# Minibinder design against a bacterial Sce7726 family protein

The target is a bacterial protein of the Sce7726 family, possibly a single domain of it. The binder was a 63-residue minibinder.

Target sequence: MKDIDIRQILLSDLDQKYRSDPDTVIIEELGLCQGISRVDIAVVNGSIHGFEIKSDQDTLKRLPGQVEIYSRSLDEVTLVVGSKHLKEAMNLVPKWWGIITAKETEETTNLSMRRKRKPNPSPDPFAIVQLLWREEVFQALEERGLHSGLASKPRTVLWNKLAECLSFEELGILVRFTLKSRGNWRSDFQQV

Starting binder: MSEEIEALLRRLSPGNRVFFLAAAAPYRGNSGEFDIDDPRLRENFADDEEYRIFREAFKLVQQ

A model of the two together, with the target as the first chain:
């Protein structure tokens, strides 16, 4: 069974779970840290819940780096992992990460919960803010009257300013609202 | 992470510390998503000093 089958099953399950919830947006390949990291699937509503897929055919070489970034940037994370990698992967991810086991059969893949996720204990506002594009950050600063002298400044200056000026709750609301708004009228691609 | 690298990272802005962690993550550079030699990289930093510190830390972590 191909790695893409786990993704399609997961997306189908998430679509069914949230189809009656107009406040939920499901995003594939959500960019983190200016787009140099990406999570396979993000469910955005009152939380940002990332899903990372590691099939039996994948290696776990990138997982430690993904743990470091996802654990700063996201409100909840669930690893969807093939049975071959389960034991090793459980040792590599924090205990607050959820775990779904993907058990492949000849005809299908079954997903079963191994561990329920918990809220992120230590999110980082300076990571969360880097989910936004530069123009989105500048617009947010402009709407708040905080943009003076910043129009020509590097992206990091804008991100730091926004993360410093907003409370964690305000920043989370802004980021989730912005992400939900992207999918309504354009092909989404996170900048490199 | 060595004490030398940690000392350099403390001199970066908070956002650029996070960006460094993403750029230097194990196997991240091998994925092709980040290129230390991208001429546009300088644009992420407030000044030449922060850029120099970032590059110095990146060089050390690649040893």
């Amino acid at each position: 069974m191909k790695d893409i089958d786990i993704r399609q099953i997961l997306l189908s399950d998430l679509d069914q779970k949230y189809r009656s919830d107009p406040d939920t947006v499901i995003i594939e390949e959500l960019g983190l840290c200016q787009g140099i990291s990406r999570v396979d699937i993000a469910v955005v509503n009152g939380s940002i819940h990332g899903f990372e897929i590691k099939s039996d055919q994948d290696t776990l070489k990138r997982l430690p780096g993904q743990v470091e970034i996802y654990s700063r940037s996201l409100d909840e994370v669930t690893l969807v992992v093939g049975s071959k990698h389960l034991k090793e992967a459980m040792n590599l991810v924090p205990k607050w990460w959820g775990i779904i086991t993907a058990k492949e059969t000849e005809e299908t893949t079954n997903l079963s919960m191994r561990r329920k996720r918990k809220p992120n204990p230590s999110p980082d506002p300076f990571a969360i803010v880097q989910l936004l594009w530069r123009e989105e950050v500048f617009q947010a600063l402009e709407e708040r009257g905080l943009h003076s002298g910043l129009a020509s400044k590097p992206r990091t200056v804008l991100w730091n300013k926004l993360a410093e000026c907003l409370s964690f709750e305000e920043l989370g609301i802004l980021v989730r609202f912005t992400l939900k708004s992207r999918g309504n009228w354009r092909s989404d691609f996170q900048q490199v | 992470m060595s004490e030398e690298i940690e000392a350099l990272l403390r001199r970066l802005s908070p956002g650029n510390r996070v960006f460094f962690l993403a750029a230097a993550a194990p196997y991240r550079g091998n994925s092709g998503e980040f290129d230390i030699d991208d001429p546009r990289l300088r644009e992420n930093f407030a000044d030449d000093e922060e850029y120099r510190i970032f590059r110095e830390a990146f060089k050390l972590v690649q040893q």

The site combined a nonpolar patch (target C33, I36 and I69) with a neighboring surface formed by target F126, Q130, T156 and N160. Charged residues, including target R62, E68 and R72, bordered it. The binder's second helix lay across this site, supported by the following loop and the third helix.

All structures and binding changes described here were computed, not measured.

## G15V/G29S

One would expect the G15V/G29S variant to bind the target more tightly than the starting design. Both mutations lay in the second helix. G15 had offered only backbone hydrogen bonds to target Q130 and N160. Valine kept these and also packed against both residues and target F126, T156 and W159. S29 only grazed target P64. Filling the space around position 15 was the likelier benefit, although neither mutation was tested alone. Both were carried forward.

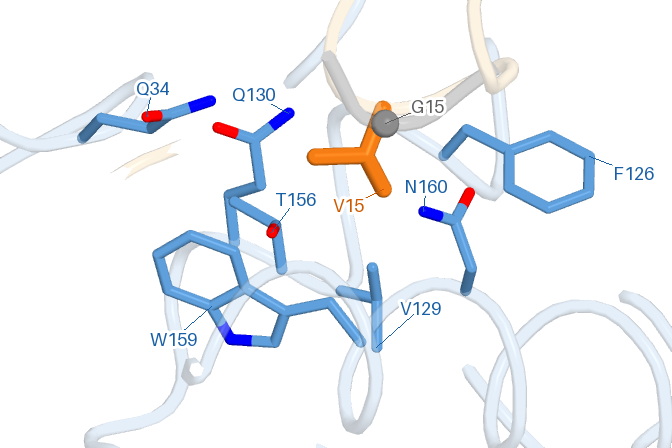
G15V near target F126, Q130, W159 and N160, with the old side chain gray, the new one orange and target residues blue. In every panel, a dashed line is a polar contact in that particular model; the text follows the consensus of the predictions, so the two can differ.

## V15I/A22T

The binder bearing V15I/A22T was predicted to stick to the target far worse than the best design so far. Isoleucine reached the same neighbors as valine but lost both backbone hydrogen bonds, and binder S13 lost its bond to target N160. In mid-helix, T22 pressed on target I69 and R72, which alanine had touched lightly or not at all. Either larger side chain may have pushed the helix out of place.

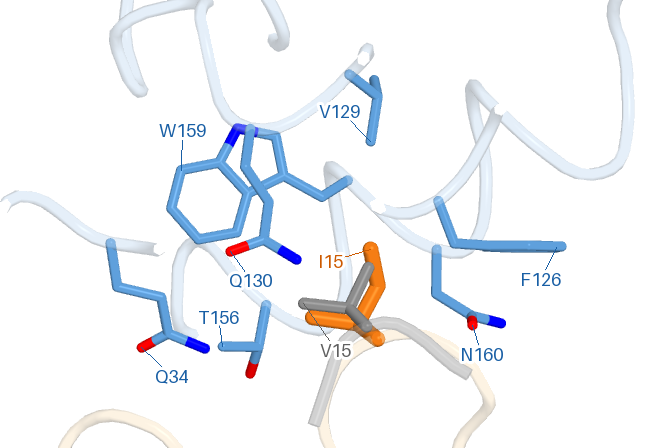
V15I among target F126, Q130, T156, W159 and N160.

## P14K/V15P/F19W/E43R

The P14K/V15P/F19W/E43R variant was predicted to bind less avidly than the best design so far. Proline at 15 lost the packing on target T156 and, having no amide hydrogen to donate, the backbone bond to target N160. K14 and W19 kept their predecessors' partners, while R43 in the third helix stayed peripheral. The proline was a plausible cause, but shared the variant with other changes.

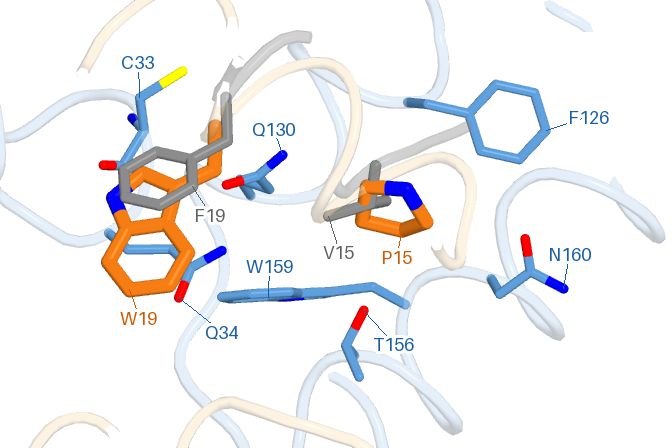
V15P and F19W near target C33, Q34, F126, Q130 and N160.

## A23E

The predicted effect of A23E on binding was strongly detrimental. This second-helix alanine had only brushed target I36, whereas glutamate packed against it. Binder V15 lost its backbone bond to target Q130, and binder A25 and P26 lost their packing. A bulky, charged group probably fitted poorly against the nonpolar patch and disturbed the helix.

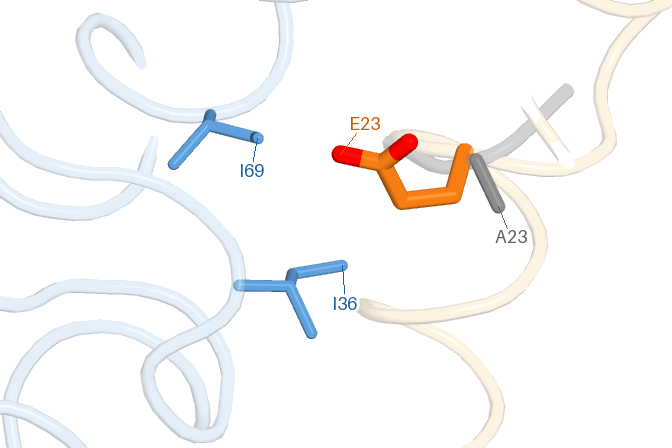
A23E beside target I36 and I69.

## F45Q

The modelled grip of the F45Q variant on the target loosened. Both side chains at this loop position made only glancing contact with target P154 and T156. However, binder N16 and N44 lost their hydrogen bonds to target Q34, with N44 bonding to target R155 instead. The phenylalanine may have helped hold those residues in position.

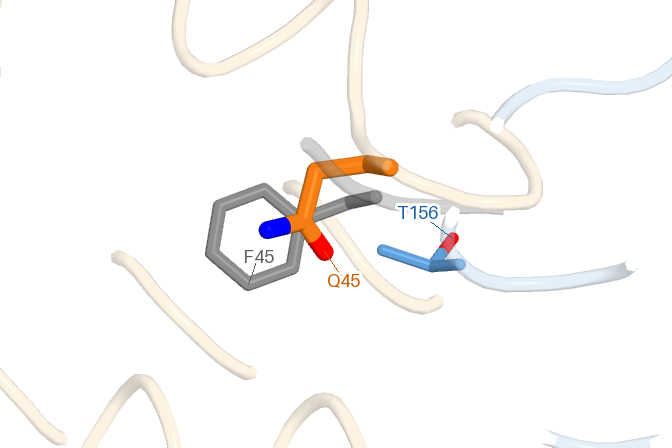
F45Q near target T156.

## F19Y/E33Y

The F19Y/E33Y mutations were expected to leave the binder less able to bind the target. Tyrosine at 19 kept the packing on target C33, Q34 and I36. In the binder's loop, E33 had formed a salt bridge with target K61, while Y33 found no lasting partner. Losing that charge pair could explain the decline, as could placing a hydroxyl near the nonpolar patch.

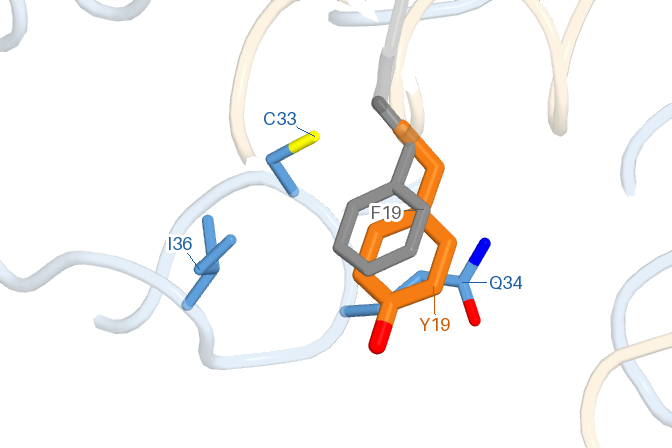
F19Y against target C33, Q34 and I36.

## V18A/S31G

One would expect V18A/S31G to bind much more weakly than the best design so far. In the second helix, V18 had packed on target F126 and A127, but alanine reached only A127. Glycine at loop position 31 gave up serine's packing on target K61 and its hydrogen bond to that residue's backbone. Both mutations removed contacts, so either could have contributed.

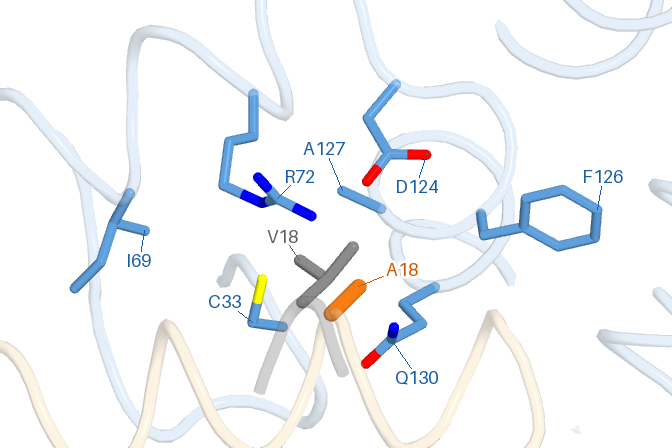
V18A near target F126, A127 and Q130.

## P14I

The binder bearing P14I was predicted to stick far worse than the best design so far. Isoleucine still packed on target F126 and gained a backbone bond to target N160. Yet binder S13 lost its bond to that asparagine, V15 lost its bond to target Q130, and V18 came away from target F126. Proline's rigid ring probably set the start of the second helix in a shape that served these neighbors.

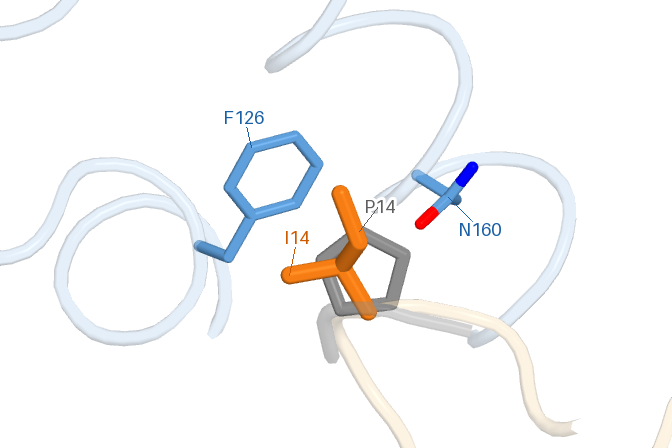
P14I beside target F126 and N160.

## P26V

The P26V variant was expected to bind more avidly than the best design so far. Late in the second helix, proline had rested on target G65, whereas valine packed on target I36. Nearby contacts shifted: binder L21 moved from target E68 to R72, and binder N30 replaced S31 in bonding to target K61. A nonpolar partner for the isoleucine, or relief of a proline distortion within the helix, may have helped. P26V was carried forward.

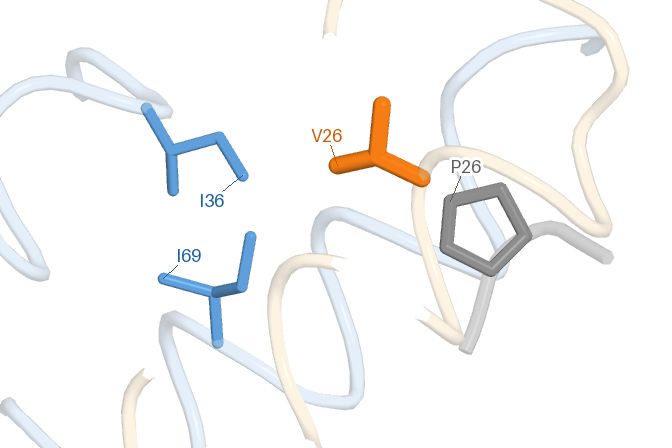
P26V near target I36 and I69, with the old binder laid onto the new pose.

## S13T/V15I/A25I/S29I

The predicted effect of S13T/V15I/A25I/S29I was strongly detrimental. Both T13, just before the second helix, and I15 lost their predecessors' hydrogen bonds to target N160. Further along, I25 added packing on target G65 and I29 on target K61. The extra bulk apparently did not compensate for the lost bonds, though no single mutation could be blamed.

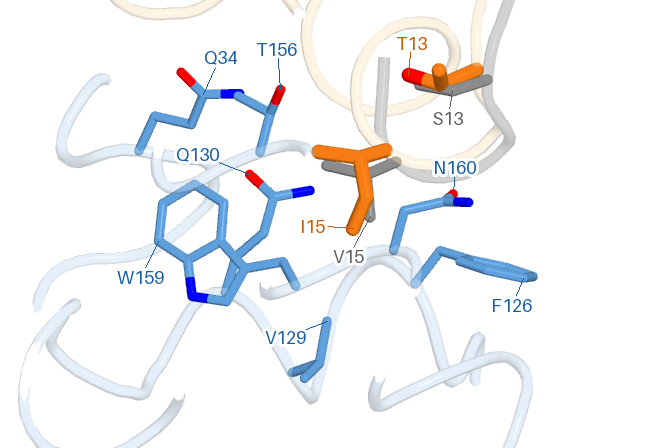
V15I and S13T near target F126, Q130, T156 and N160.

## S13L/F19L/A25L/E33D

The modelled grip of S13L/F19L/A25L/E33D loosened sharply. No reliable bound arrangement emerged, so the new contacts could not be read. Leucine could not supply S13's side-chain bond to target N160, and it replaced the aromatic ring on target Q34 and I36 and the small alanine on target E68. Binder E33 had by then been paired with target R62. Which change mattered was unresolved.

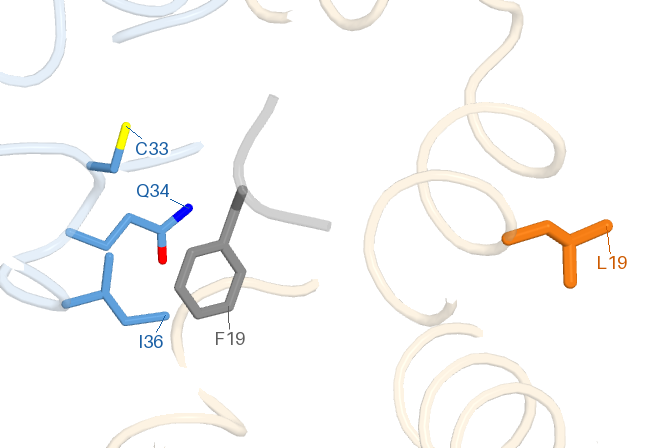
F19L near target C33, Q34 and I36, with the variant laid onto the earlier design's pose.

## N16H/N44Q

N16H/N44Q was expected to leave the binder about as able to bind as the best design so far. Both asparagines, in the second and third helices, had hydrogen-bonded to target Q34. H16 bonded to target T156 instead, and Q44 kept only its backbone bond to that threonine. Binder V15 also lost its bond to target Q130. The new bond may have offset these losses. The mutations were not kept.

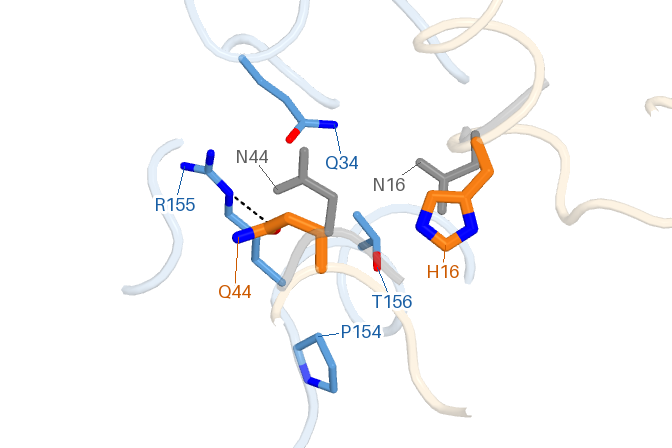
N44Q and N16H near target Q34, R155 and T156.

## E33D

One would expect the E33D variant to bind about as tightly as the best design so far. The shorter aspartate preserved both the packing and the salt bridge with target R62, suggesting that this loop position tolerated either acid. Glutamate stayed in place.

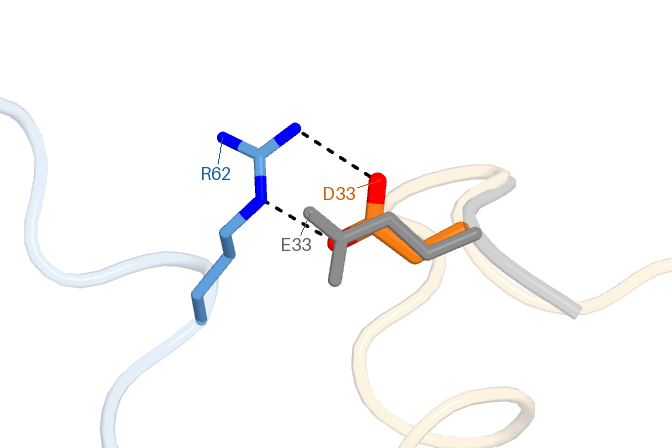
E33D beside target R62.

## F19Y/L21E/V26E/S29G

The binder bearing F19Y/L21E/V26E/S29G was predicted to stick worse than the best design so far. L21 had packed on target R72, while E21 sat close to the like-charged target E68. E26 kept the contact with target I36 but brought charge to a nonpolar surface. Y19 retained its partners, and position 29 remained marginal. The glutamates were plausible liabilities, though neither was isolated.

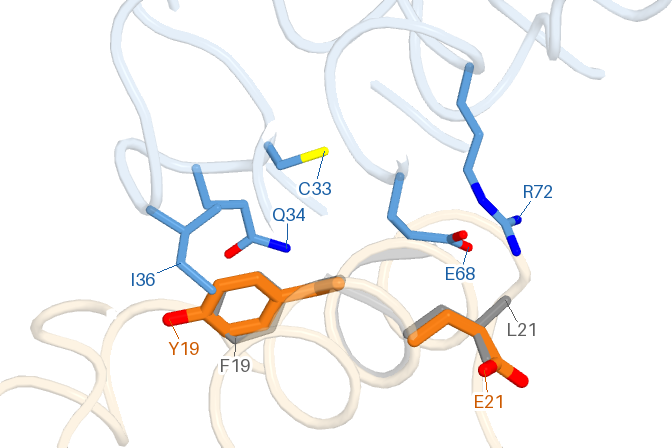
F19Y and L21E near target Q34, I36, E68 and R72.

## E3P/A22G/G32D/E33D

The E3P/A22G/G32D/E33D variant was predicted to bind more avidly than the best design so far. Glycine at 22 gave up alanine's packing on target C33 and I69. Binder F19 regained contact with target C33, while V26 left target I36. P3 in the first helix and D32 in the loop had no lasting target partners, and D33 kept the salt bridge that had made little difference alone. Glycine may have let the helix settle, but the contacts did not clearly explain the gain. All these mutations were carried forward.

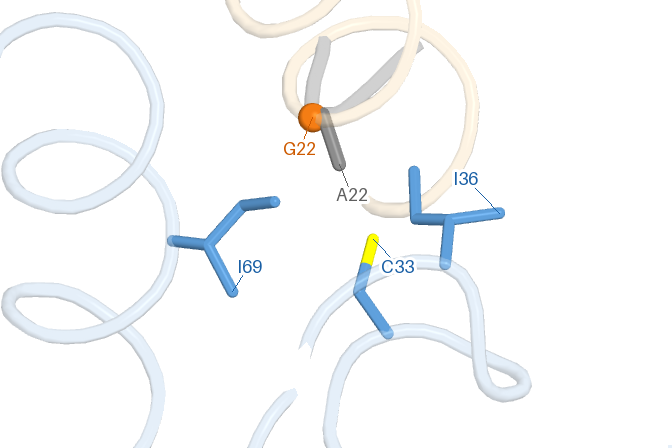
A22G facing target C33, I36 and I69.

## S13M/F19L/G22A/N44T

The predicted effect of S13M/F19L/G22A/N44T was strongly detrimental. The variant had no dependable placement on the target. It restored the earlier alanine at 22 and replaced the side chains that had bonded to target N160 (S13), bonded to target Q34 (N44) and covered the nonpolar patch (F19). The previous unplaced variant had also combined a nonpolar residue at 13 with F19L, casting suspicion on both.

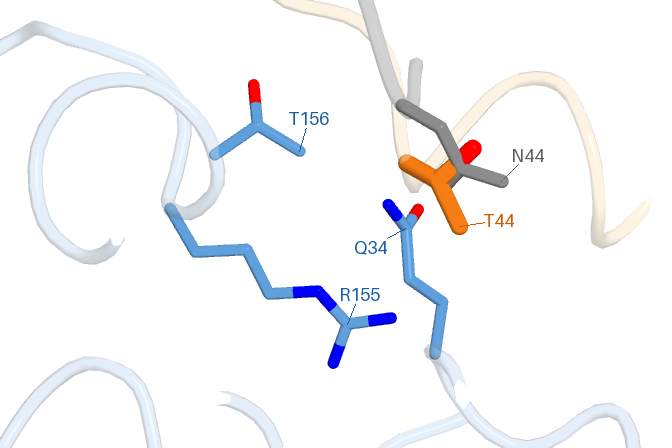
N44T near target Q34, R155 and T156, with the variant laid onto the earlier design's pose.

## V15I/A23P

The modelled grip of V15I/A23P loosened greatly. I15 again kept its packing but lost the backbone bonds to target Q130 and N160, and binder S13 and N16 lost their hydrogen bonds too. P23 only skimmed target I36, as alanine had, but may have bent the helix. Every variant containing V15I fared much worse, although always alongside other mutations.

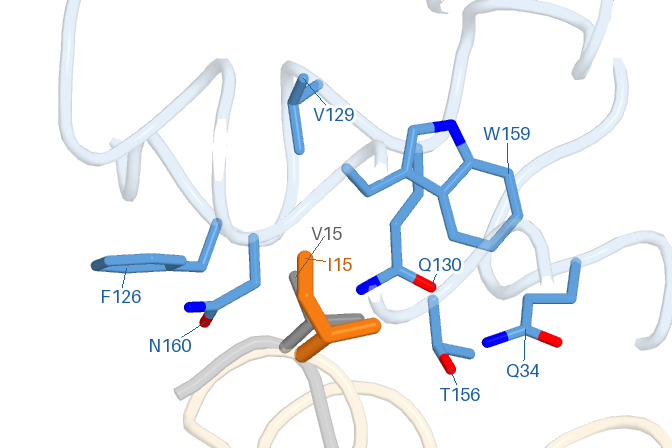
V15I within reach of target F126, Q130, W159 and N160.

## P14S/F19M/G22L/N44Q

P14S/F19M/G22L/N44Q was expected to leave the binder far less able to bind. S14 gained a backbone bond to target N160 while binder S13 lost its own bond, echoing P14I. M19 lost target C33 and I36, and Q44 lost the hydrogen bond to target Q34. L22 packed on target C33, E68, I69 and R72, but its bulk may have propped the helix away from other partners.

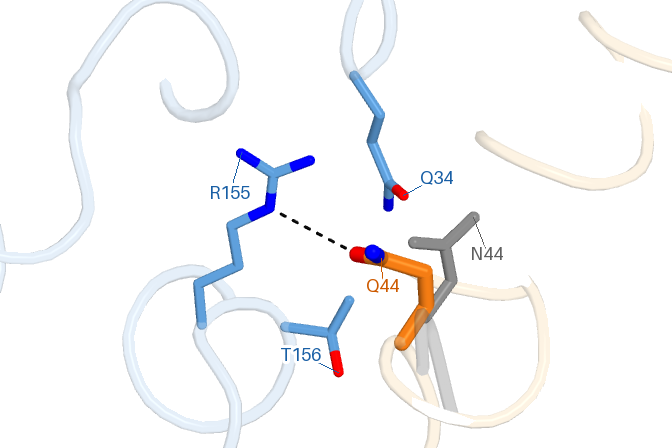
N44Q beside target Q34, R155 and T156.

## The best design and what the predictions favor

The best design carried E3P/G15V/A22G/P26V/G29S/G32D/E33D. It was predicted to bind far better than the start, with a confidently modelled interface.

Final binder: MSPEIEALLRRLSPVNRVFFLGAAAVYRSNSDDFDIDDPRLRENFADDEEYRIFREAFKLVQQ

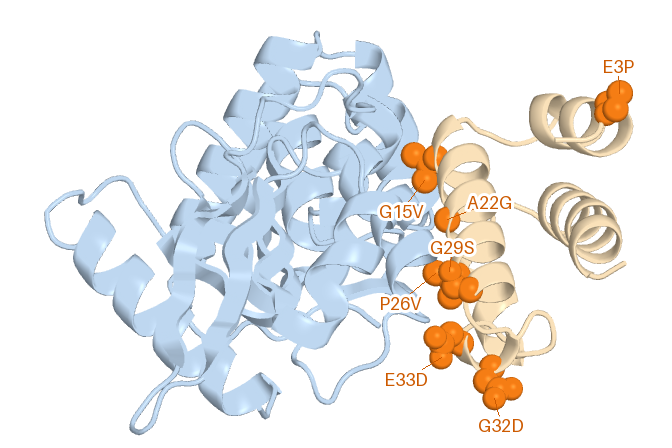
The final complex, with the target pale blue, the binder pale orange and side chains that differ from the start as orange spheres.

The predictions favored a precise fit at the start of the binder's second helix: S13 bonding to target N160, P14 and V18 against target F126, and valine at 15 packing among target F126, T156 and W159 while its backbone bonded to target Q130 and N160.

Along the helix, they favored phenylalanine at 19 over target C33, Q34 and I36, small residues at 22, 23 and 25, leucine at 21 against target R72, and valine over proline at 26. Around it, the best design placed S29 on the backbone of target G65, an acid at 33 opposite target R62, and F34 on target I36. Binder N16 and N44 bonded to target Q34, though they tolerated joint replacement, and F45 mattered despite little direct contact.

The changes to avoid were replacing P14, putting charge against target I36 and, more tentatively, placing an acid near target E68 or adding bulk at 15 or 22. Extra packing generally did not pay when the hydrogen bond from S13 to target N160 was lost.